Tuning an antibody Fv against a DUF1508 domain-containing protein

Our target was a DUF1508 domain-containing protein from an Actinomycetes bacterium, with this sequence: MRILIDRDSNGHYRWRLVRRTPHGADVLARGVRGYPDERSCQDAAGLVGRASGEAMLIVQRSDGHWQWAISGPDGERLAESPAIFTDAAACGRALEDLRRASNGARTG

The binder was an antibody Fv, and it began as: VH: QVQLVQSGAEVKKPGSSVKVSCKASGGSSSNYYFSWVRQAPGQGLEWMGGIRTRYGTANYAQKFQGRVTITADESTSTAYMELSSLRSEDTAVYYCARIYSFAFYALDIWGQGTMVTVSS VL: DIQMTQSPSTLSASVGDRVTITCRASRDTQGLVAWYQQKPGKAPKLLIYLADVLESGVPSRFSGSGSGTEFTLTISSLQPDDFATYYCQQGNPNYHFTFGGGTKVEIK

Here is the predicted structure of the unmutated complex.
Amino acid sequence: MRILIDRDSNGHYRWRLVRRTPHGADVLARGVRGYPDERSCQDAAGLVGRASGEAMLIVQRSDGHWQWAISGPDGERLAESPAIFTDAAACGRALEDLRRASNGARTG
Amino acid sequence: QVQLVQSGAEVKKPGSSVKVSCKASGGSSSNYYFSWVRQAPGQGLEWMGGIRTRYGTANYAQKFQGRVTITADESTSTAYMELSSLRSEDTAVYYCARIYSFAFYALDIWGQGTMVTVSS
Amino acid sequence: DIQMTQSPSTLSASVGDRVTITCRASRDTQGLVAWYQQKPGKAPKLLIYLADVLESGVPSRFSGSGSGTEFTLTISSLQPDDFATYYCQQGNPNYHFTFGGGTKVEIK
């Protein structure tokens, strides 16, 4: 897995977490806000791999589909799923798969 | 490694109240969802309610609404369950348990249990 | 609240047997179903969550399946350590948690 950082037209940095596949690259997670410099964006993306379980949640959208999110220490949204899901378990499983792949040795 | 440590066993008279504590230790976070689950001798598991420590809002099973009060102290990572108007049918082991994540709603870590005996 | 109907209530089996336990929900659980093992005098232990995700450290002979309202716990080859009582639990965020009535797996 790799972190890709892009600069937007306002000079802010945004991150995506990607995995290469035989068919290209899958976006596994994305940052929900912009950062003033590349280092702070990189640090924010690194926090996703270290997120504790209580920072992880699933949200049912108004259309009835599900999306996962990761909250920061102050309750702000730091990350979200790029895809939406038809049921809660599929959404939770996608987040759990990402957590295990990002930090398979993480405890707690 | 996170552990949940509960207060010790209690013997109570009918009509009294009991308050059981559950402290989380060994983790890096204090913001948990704690659940309380009881088990009468020879019986199954019964969810009583739970609380998210950050927001302090408790949620109760309908059977226990009005008799149970669940509170939390985020600064000490401790949850409390108080059951009032005790009857002999309330004799049970009372467990606290943690939801690891609000994405999974499964109880991944359990306390050792607190035996509460209600007898005259 | 969602009722969870677990069957059978008691099951006699021998070491090496394939064991199947079923849990039915009164309404759609969104797949947020967990399975627990409990031995006498001990707290329950999480085996499976999100219907089919195996908890870390749980032997691979345990598996879960199901969606919607019907869920199954399977032990592919029963071992002596597996004689215990098993509970399903639903935790759909829109409803309170509920447990199945339990299945005691006994030596034949």

Numbering runs sequentially along each chain, without an antibody scheme. Binder residues are marked VH or VL, and all others belong to the target. Every structure and every effect on binding came from computation, and none was measured.

The site combined a helical face, running from Ala88 to Arg100, with strand residues Met56, Leu57, Ile58 and Trp66, and with Gly53 and Glu54 in another helical segment. In the starting model, CDR-H3 lay across Gly53, Leu57, Gly92 and Glu96, CDR-L1 met Trp66 and Ala88, and CDR-L2 followed the helix toward Arg100. Each mutant was built on the best design so far, which I will call the parent sequence.

The first mutant changed VL glycine 31 to arginine, in CDR-L1, where the glycine had just grazed Ala89. Computationally, it bound far less favorably than the parent sequence. It could not be placed reliably on the target. Perhaps there was no room for a large side chain, or the loop needed a backbone shape that glycine adopts easily.

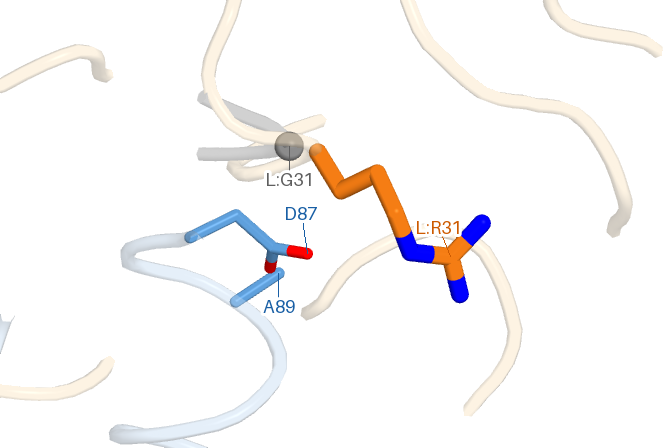
VL glycine 31 to arginine is shown near Asp87 and Ala89, with the old residue in gray, the new in orange and the target's residues in blue. Here and below, any dashes link polar atoms that lie close in one sampled model; the description keeps to bonds found in a majority of the models.

Next came VH arginine 98 to threonine with VL glutamate 55 to leucine. The arginine, in CDR-H3, had no consistent target contact, and the glutamate, in CDR-L2, only brushed Arg100. The pair was predicted to hinder binding severely. No dependable complex emerged, and such faint original contacts did not explain the loss.

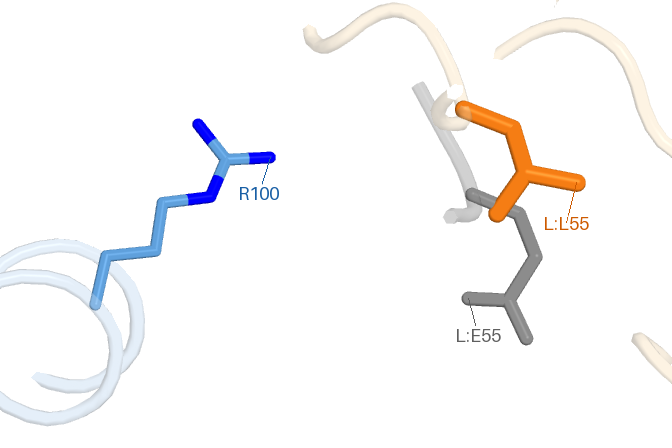
VL glutamate 55 to leucine is shown beside Arg100.

Another mutant combined VH alanine 103 to proline with VL glutamine 30 to asparagine. The alanine, in CDR-H3, rested against Leu57. The glutamine, in CDR-L1, lay against Trp66, Asp87 and Ala88, hydrogen bonding to Trp66 and the backbone of Ala88 and Ala89. The prediction classed this mutant as strongly affinity-reducing. Its placement was uncertain. Asparagine may have been too short to reach the same partners, or proline may have distorted CDR-H3.

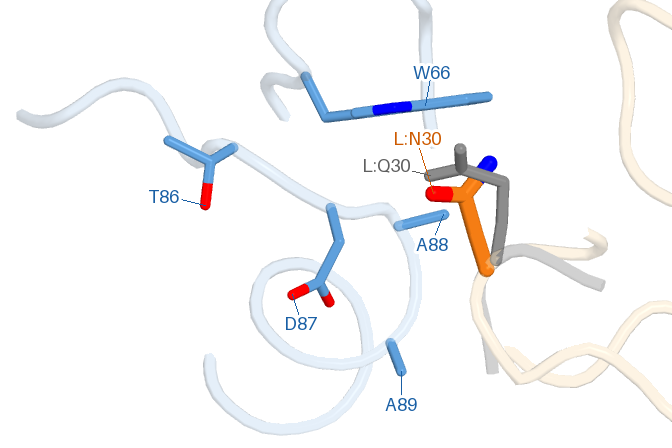
VL glutamine 30 to asparagine is shown with Trp66, Asp87, Ala88 and Ala89.

VH asparagine 31 to tyrosine was then paired with VH phenylalanine 104 to arginine. The asparagine, in CDR-H1, scarcely reached Glu54, while the CDR-H3 phenylalanine covered Gly92 and Glu96. In the calculation, this binder fared much worse than the parent sequence and found no clear orientation. A helical glycine leaves a flat patch that suits an aromatic ring, so losing the ring was a plausible cause, though it was not tested alone.

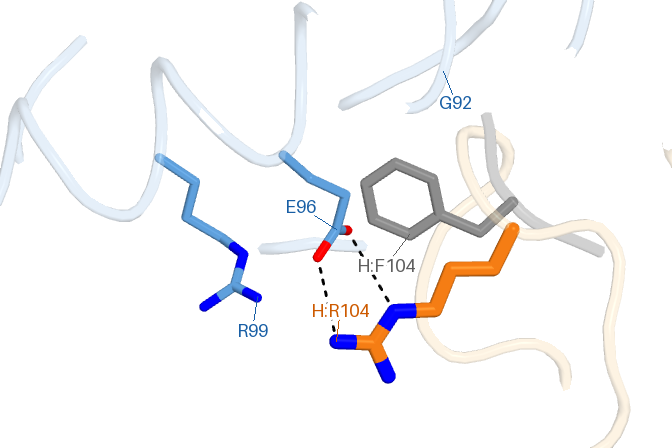
VH phenylalanine 104 to arginine is shown with Gly92, Glu96 and Arg99.

Within CDR-H3, VH serine 101 to phenylalanine came with VH alanine 103 to valine. The serine touched Gly53 and hydrogen bonded to the backbone of Gly53 and Met56, and the alanine met Leu57. Together, the mutations were predicted to hinder binding. The new contacts could not be trusted, but phenylalanine lacks serine's hydroxyl, and either larger side chain might have crowded the strand.

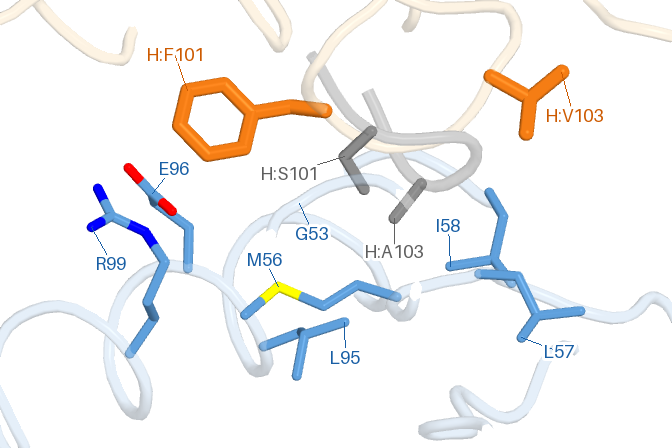
VH serine 101 to phenylalanine and VH alanine 103 to valine are overlaid on the parent's pose near Gly53, Met56 and Leu57.

The following mutant took VH alanine 103 to phenylalanine and VL glutamine 30 to methionine, revisiting the Leu57 contact and the network around Trp66 and Ala88. Its computed classification was sharply affinity-reducing, with no credible bound arrangement. Methionine could not have reproduced the amide's hydrogen bonds, and phenylalanine may have been too bulky beside Leu57.

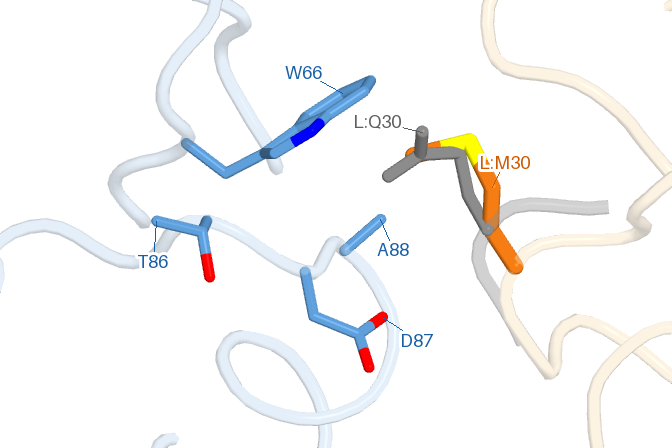
VL glutamine 30 to methionine is shown with Trp66, Thr86, Asp87 and Ala88.

Then came VH tyrosine 100 to alanine and VL leucine 50 to alanine. The CDR-H3 tyrosine leaned on Gly53, and the CDR-L2 leucine sat over Gly92, its backbone hydrogen bonded to Arg93. Modelled binding was far less favorable than for the parent sequence, and the geometry was unresolved. Both side chains had covered target glycines, so trimming them probably left gaps.

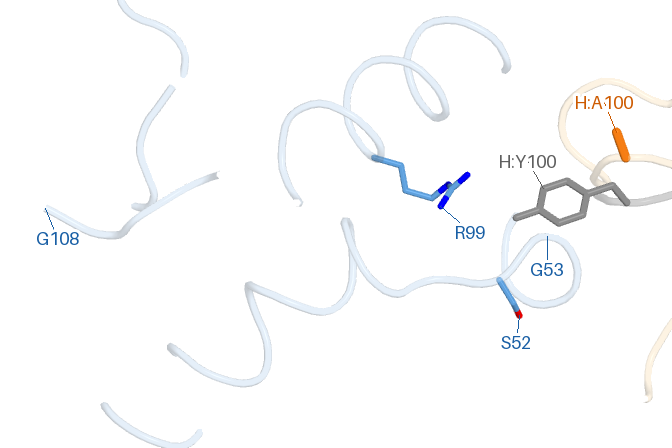
VH tyrosine 100 to alanine is shown with Ser52, Gly53, Arg99 and Gly108.

VH serine 28 to threonine was tried with VL aspartate 52 to serine. The serine, in CDR-H1, had no lasting contact, whereas the aspartate, in CDR-L2, formed a salt bridge with Arg93. This pair helped predicted binding, and the mutant became the parent sequence. VH Thr28 stayed off the target, VL Ser52 only skimmed Arg93, and VL Leu32 gained packing against Ile58. The salt bridge was apparently dispensable, although neither mutation could be credited separately.

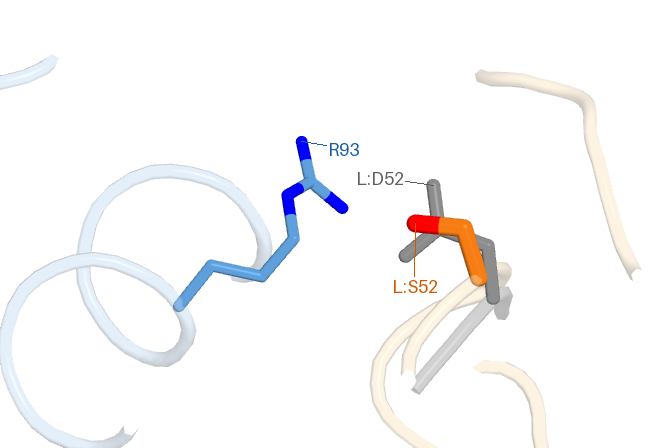
VL aspartate 52 to serine is shown beside Arg93.

On that background came VL tyrosine 49 to phenylalanine. This framework tyrosine pressed against Glu96 and hydrogen bonded to Glu96 and Arg100. The mutant was computed to be affinity-neutral and was not kept. The ring still met Glu96 but the hydrogen bonds were gone, suggesting that they had added little.

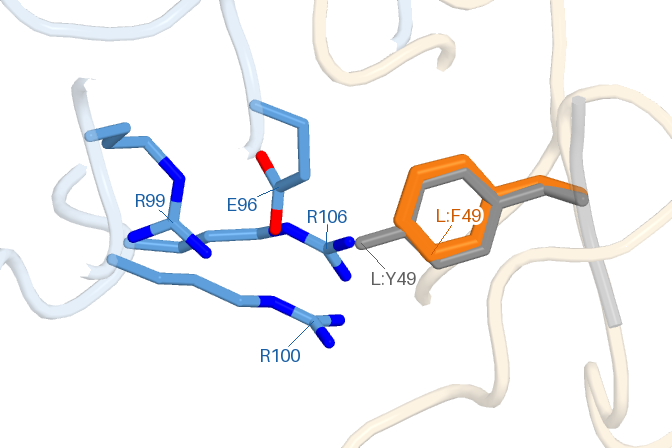
VL tyrosine 49 to phenylalanine is shown with Glu96, Arg99, Arg100 and Arg106.

The next pair was VH alanine 103 to aspartate and VL glycine 31 to isoleucine, replacing small residues that respectively rested on Leu57 and grazed Ala89. Computationally, this mutant bound much less favorably than the parent sequence. It gave no reliable structure. A charge beside hydrophobic Leu57 could have been costly, as could bulk at VL position 31, in line with the earlier arginine.

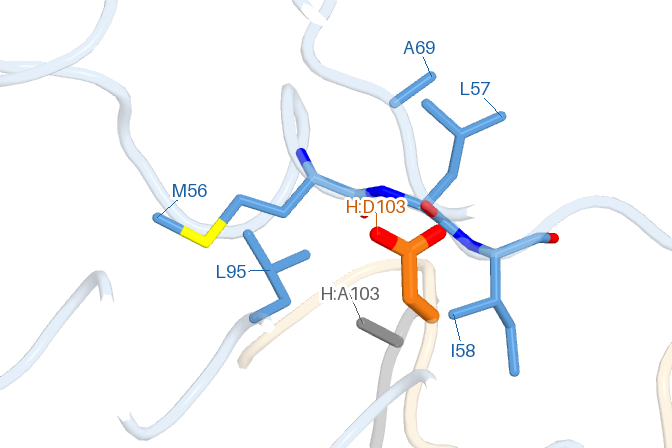
VH alanine 103 to aspartate is overlaid on the parent's pose near Met56, Leu57, Ile58 and Leu95.

VL tyrosine 95 to leucine altered a CDR-L3 residue with no persistent target contact. It was predicted to help binding and joined the parent sequence. The leucine made no regular contact either, and VL Leu32 lost its packing against Ile58 and Ala89. The contacts did not explain the gain, which may have involved loop shape.

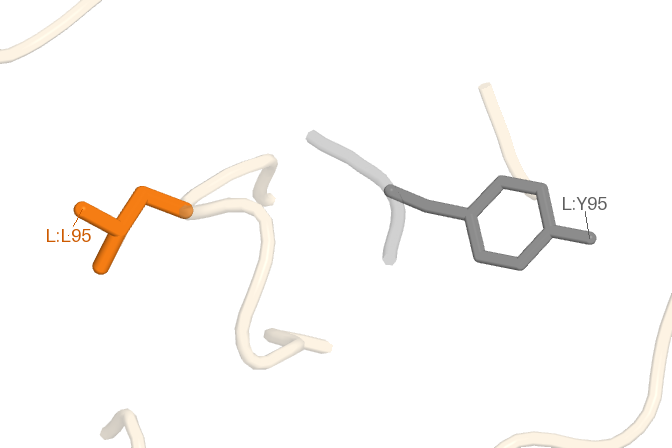
VL tyrosine 95 to leucine is shown with the old binder laid onto the new pose and no target residue close enough to draw.

VL tyrosine 49 to glycine then came with VL serine 52 to threonine. The tyrosine lay on Glu96 and by now hydrogen bonded to Glu96, Arg100 and Arg106, while the serine lightly touched Arg93. The prediction was roughly affinity-neutral, so the parent sequence stood. VL Gly49 lost hold of the target, and VL Thr52 still brushed Arg93. VH Tyr100 traded its Gly53 packing for a hydrogen bond to Glu96, and VH Phe102 settled against Glu54, which may have offset the missing ring.

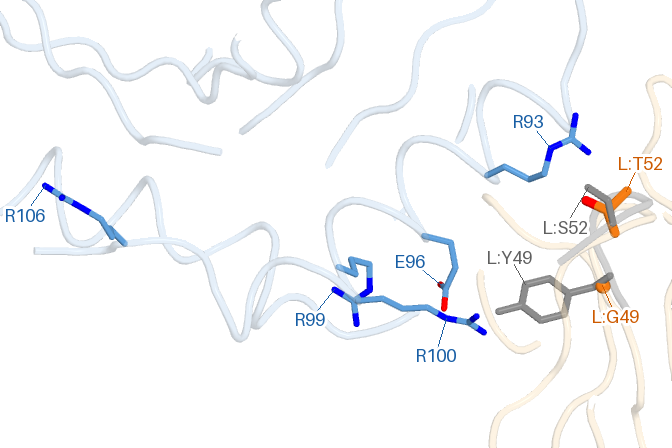
VL tyrosine 49 to glycine and VL serine 52 to threonine are shown with Arg93, Glu96, Arg100 and Arg106.

Another mutant carried VL glycine 31 to leucine and VL serine 52 to glutamate, at positions in glancing contact with Ala89 and Arg93, respectively. Its computed binding fell far below that of the parent sequence, with no convincing placement. Glutamate's share was unknown, but the loss again fitted a need for glycine at VL position 31.

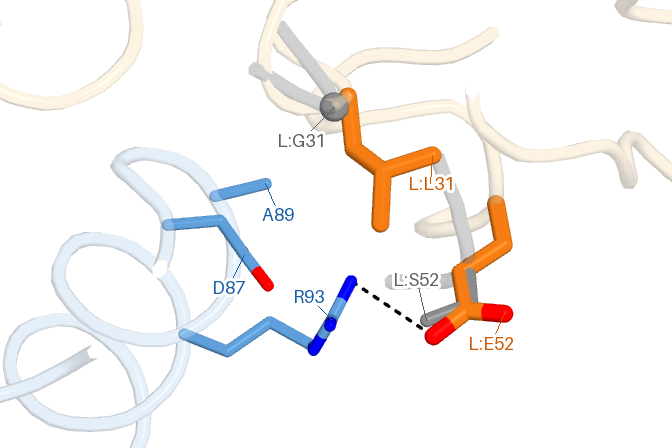
VL glycine 31 to leucine and VL serine 52 to glutamate are shown with Asp87, Ala89 and Arg93.

VH arginine 98 to tyrosine was tested alone. In the current parent, the arginine just reached Thr107 and Gly108 in the target's tail. The mutation hindered predicted binding. The tyrosine had no stable contact, although VH Phe102 gained packing on Glu54. These small shifts explained little, and the arginine may instead have supported the base of CDR-H3, which would also fit the earlier threonine mutant.

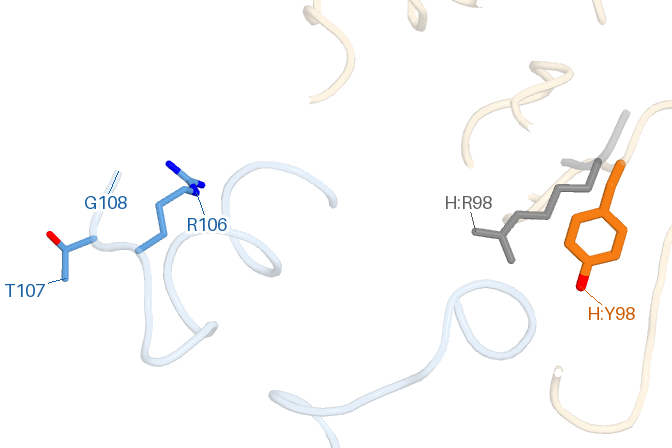
VH arginine 98 to tyrosine is shown with Arg106, Thr107 and Gly108.

VL glutamine 30 to tyrosine was also tested alone, at the residue nestled among Trp66, Asp87, Ala88 and Ala89. The calculation classed it as affinity-reducing. Tyrosine kept the packing on Trp66 and the backbone bond to Ala89, but lost the hydrogen bonds to Trp66 and Ala88 and the packing on Asp87 and Ala88. This spot seemed to need both glutamine's length and its amide, consistent with the asparagine and methionine mutants.

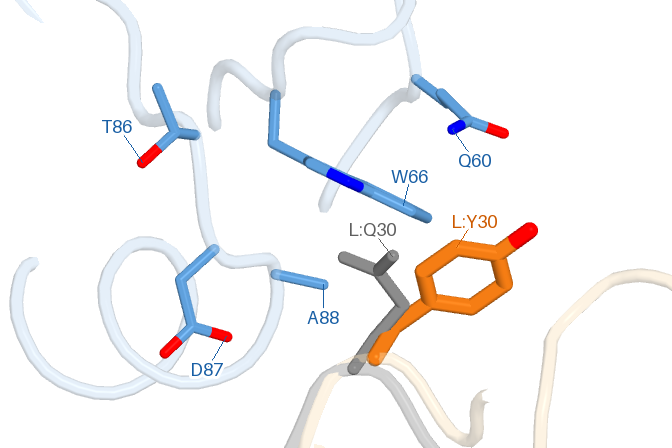
VL glutamine 30 to tyrosine is shown with Gln60, Trp66, Asp87 and Ala88.

VH threonine 53 to proline, in CDR-H2, was combined with VH isoleucine 99 to leucine, in CDR-H3. Neither original residue had engaged the target consistently. Computationally, this mutant bound more favorably than the parent sequence and replaced it. The new residues also stayed clear, but VH Tyr32 gained packing on Gly53, and VH Arg52 hydrogen bonded to the Glu54 backbone. One or both mutations may have repositioned the loops, enough to outweigh a new approach of VH Arg98 to the similarly charged Arg106.

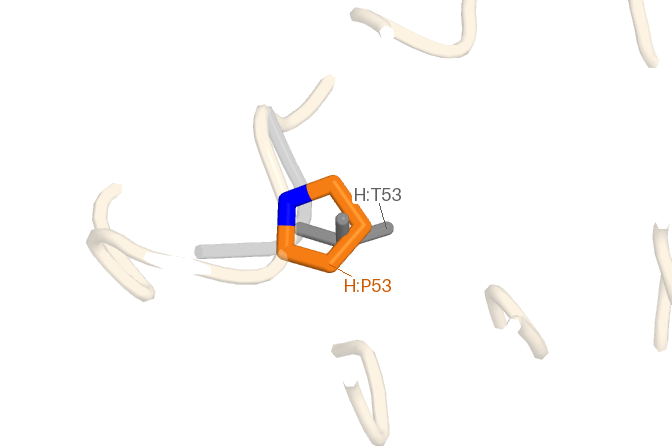
VH threonine 53 to proline is shown with no target residue close enough to draw.

That mutant was the best overall, with a confidently modelled interface and far better predicted binding than the start. It carried VH serine 28 to threonine, VH threonine 53 to proline, VH isoleucine 99 to leucine, VL aspartate 52 to serine and VL tyrosine 95 to leucine.

Its sequence was: VH: QVQLVQSGAEVKKPGSSVKVSCKASGGTSSNYYFSWVRQAPGQGLEWMGGIRPRYGTANYAQKFQGRVTITADESTSTAYMELSSLRSEDTAVYYCARLYSFAFYALDIWGQGTMVTVSS VL: DIQMTQSPSTLSASVGDRVTITCRASRDTQGLVAWYQQKPGKAPKLLIYLASVLESGVPSRFSGSGSGTEFTLTISSLQPDDFATYYCQQGNPNLHFTFGGGTKVEIK

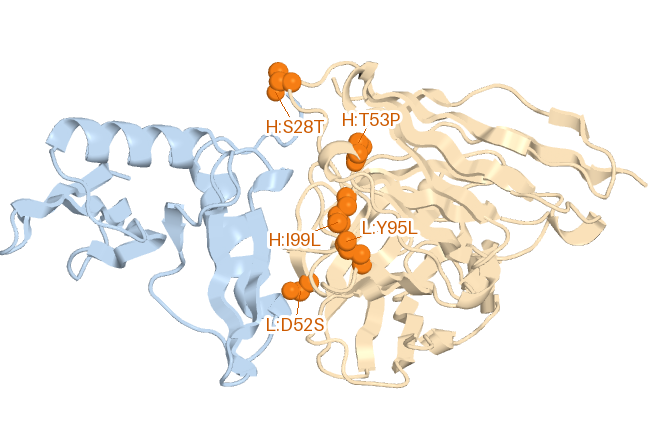
The whole final complex is shown with the target in pale blue, the binder in pale orange and the side chains that differ from the start as orange spheres.

So what did this target want from a binder? The predictions most clearly favored glutamine at VL 30, bonding to Trp66 and the Ala88 backbone, with glycine at VL 31 and arginine at VH 98. On the weaker evidence of paired mutations, they favored aromatic or hydrophobic cover from VH Tyr100 over Gly53, VL Leu50 over Gly92 and VH Phe104 against Glu96, along with small residues at VH 101 and 103. The final model also joined the backbone of VH Phe102 to those of Met56 and Ile58, and gave Arg106 salt bridges to VH Asp108 and VL Glu55, though no mutant isolated these contacts.

The predictions argued against bulk at VL 31, against replacing the VL 30 amide and, more tentatively, against enlarging or charging VH 103. They tolerated losing the VL Tyr49 hydrogen bonds and the salt bridge to Arg93. The residues in the favored mutants, VH Thr28, VH Pro53, VH Leu99, VL Ser52 and VL Leu95, touched the target little or not at all, so the predictions favored preserving the central contacts and adjusting the loops around them.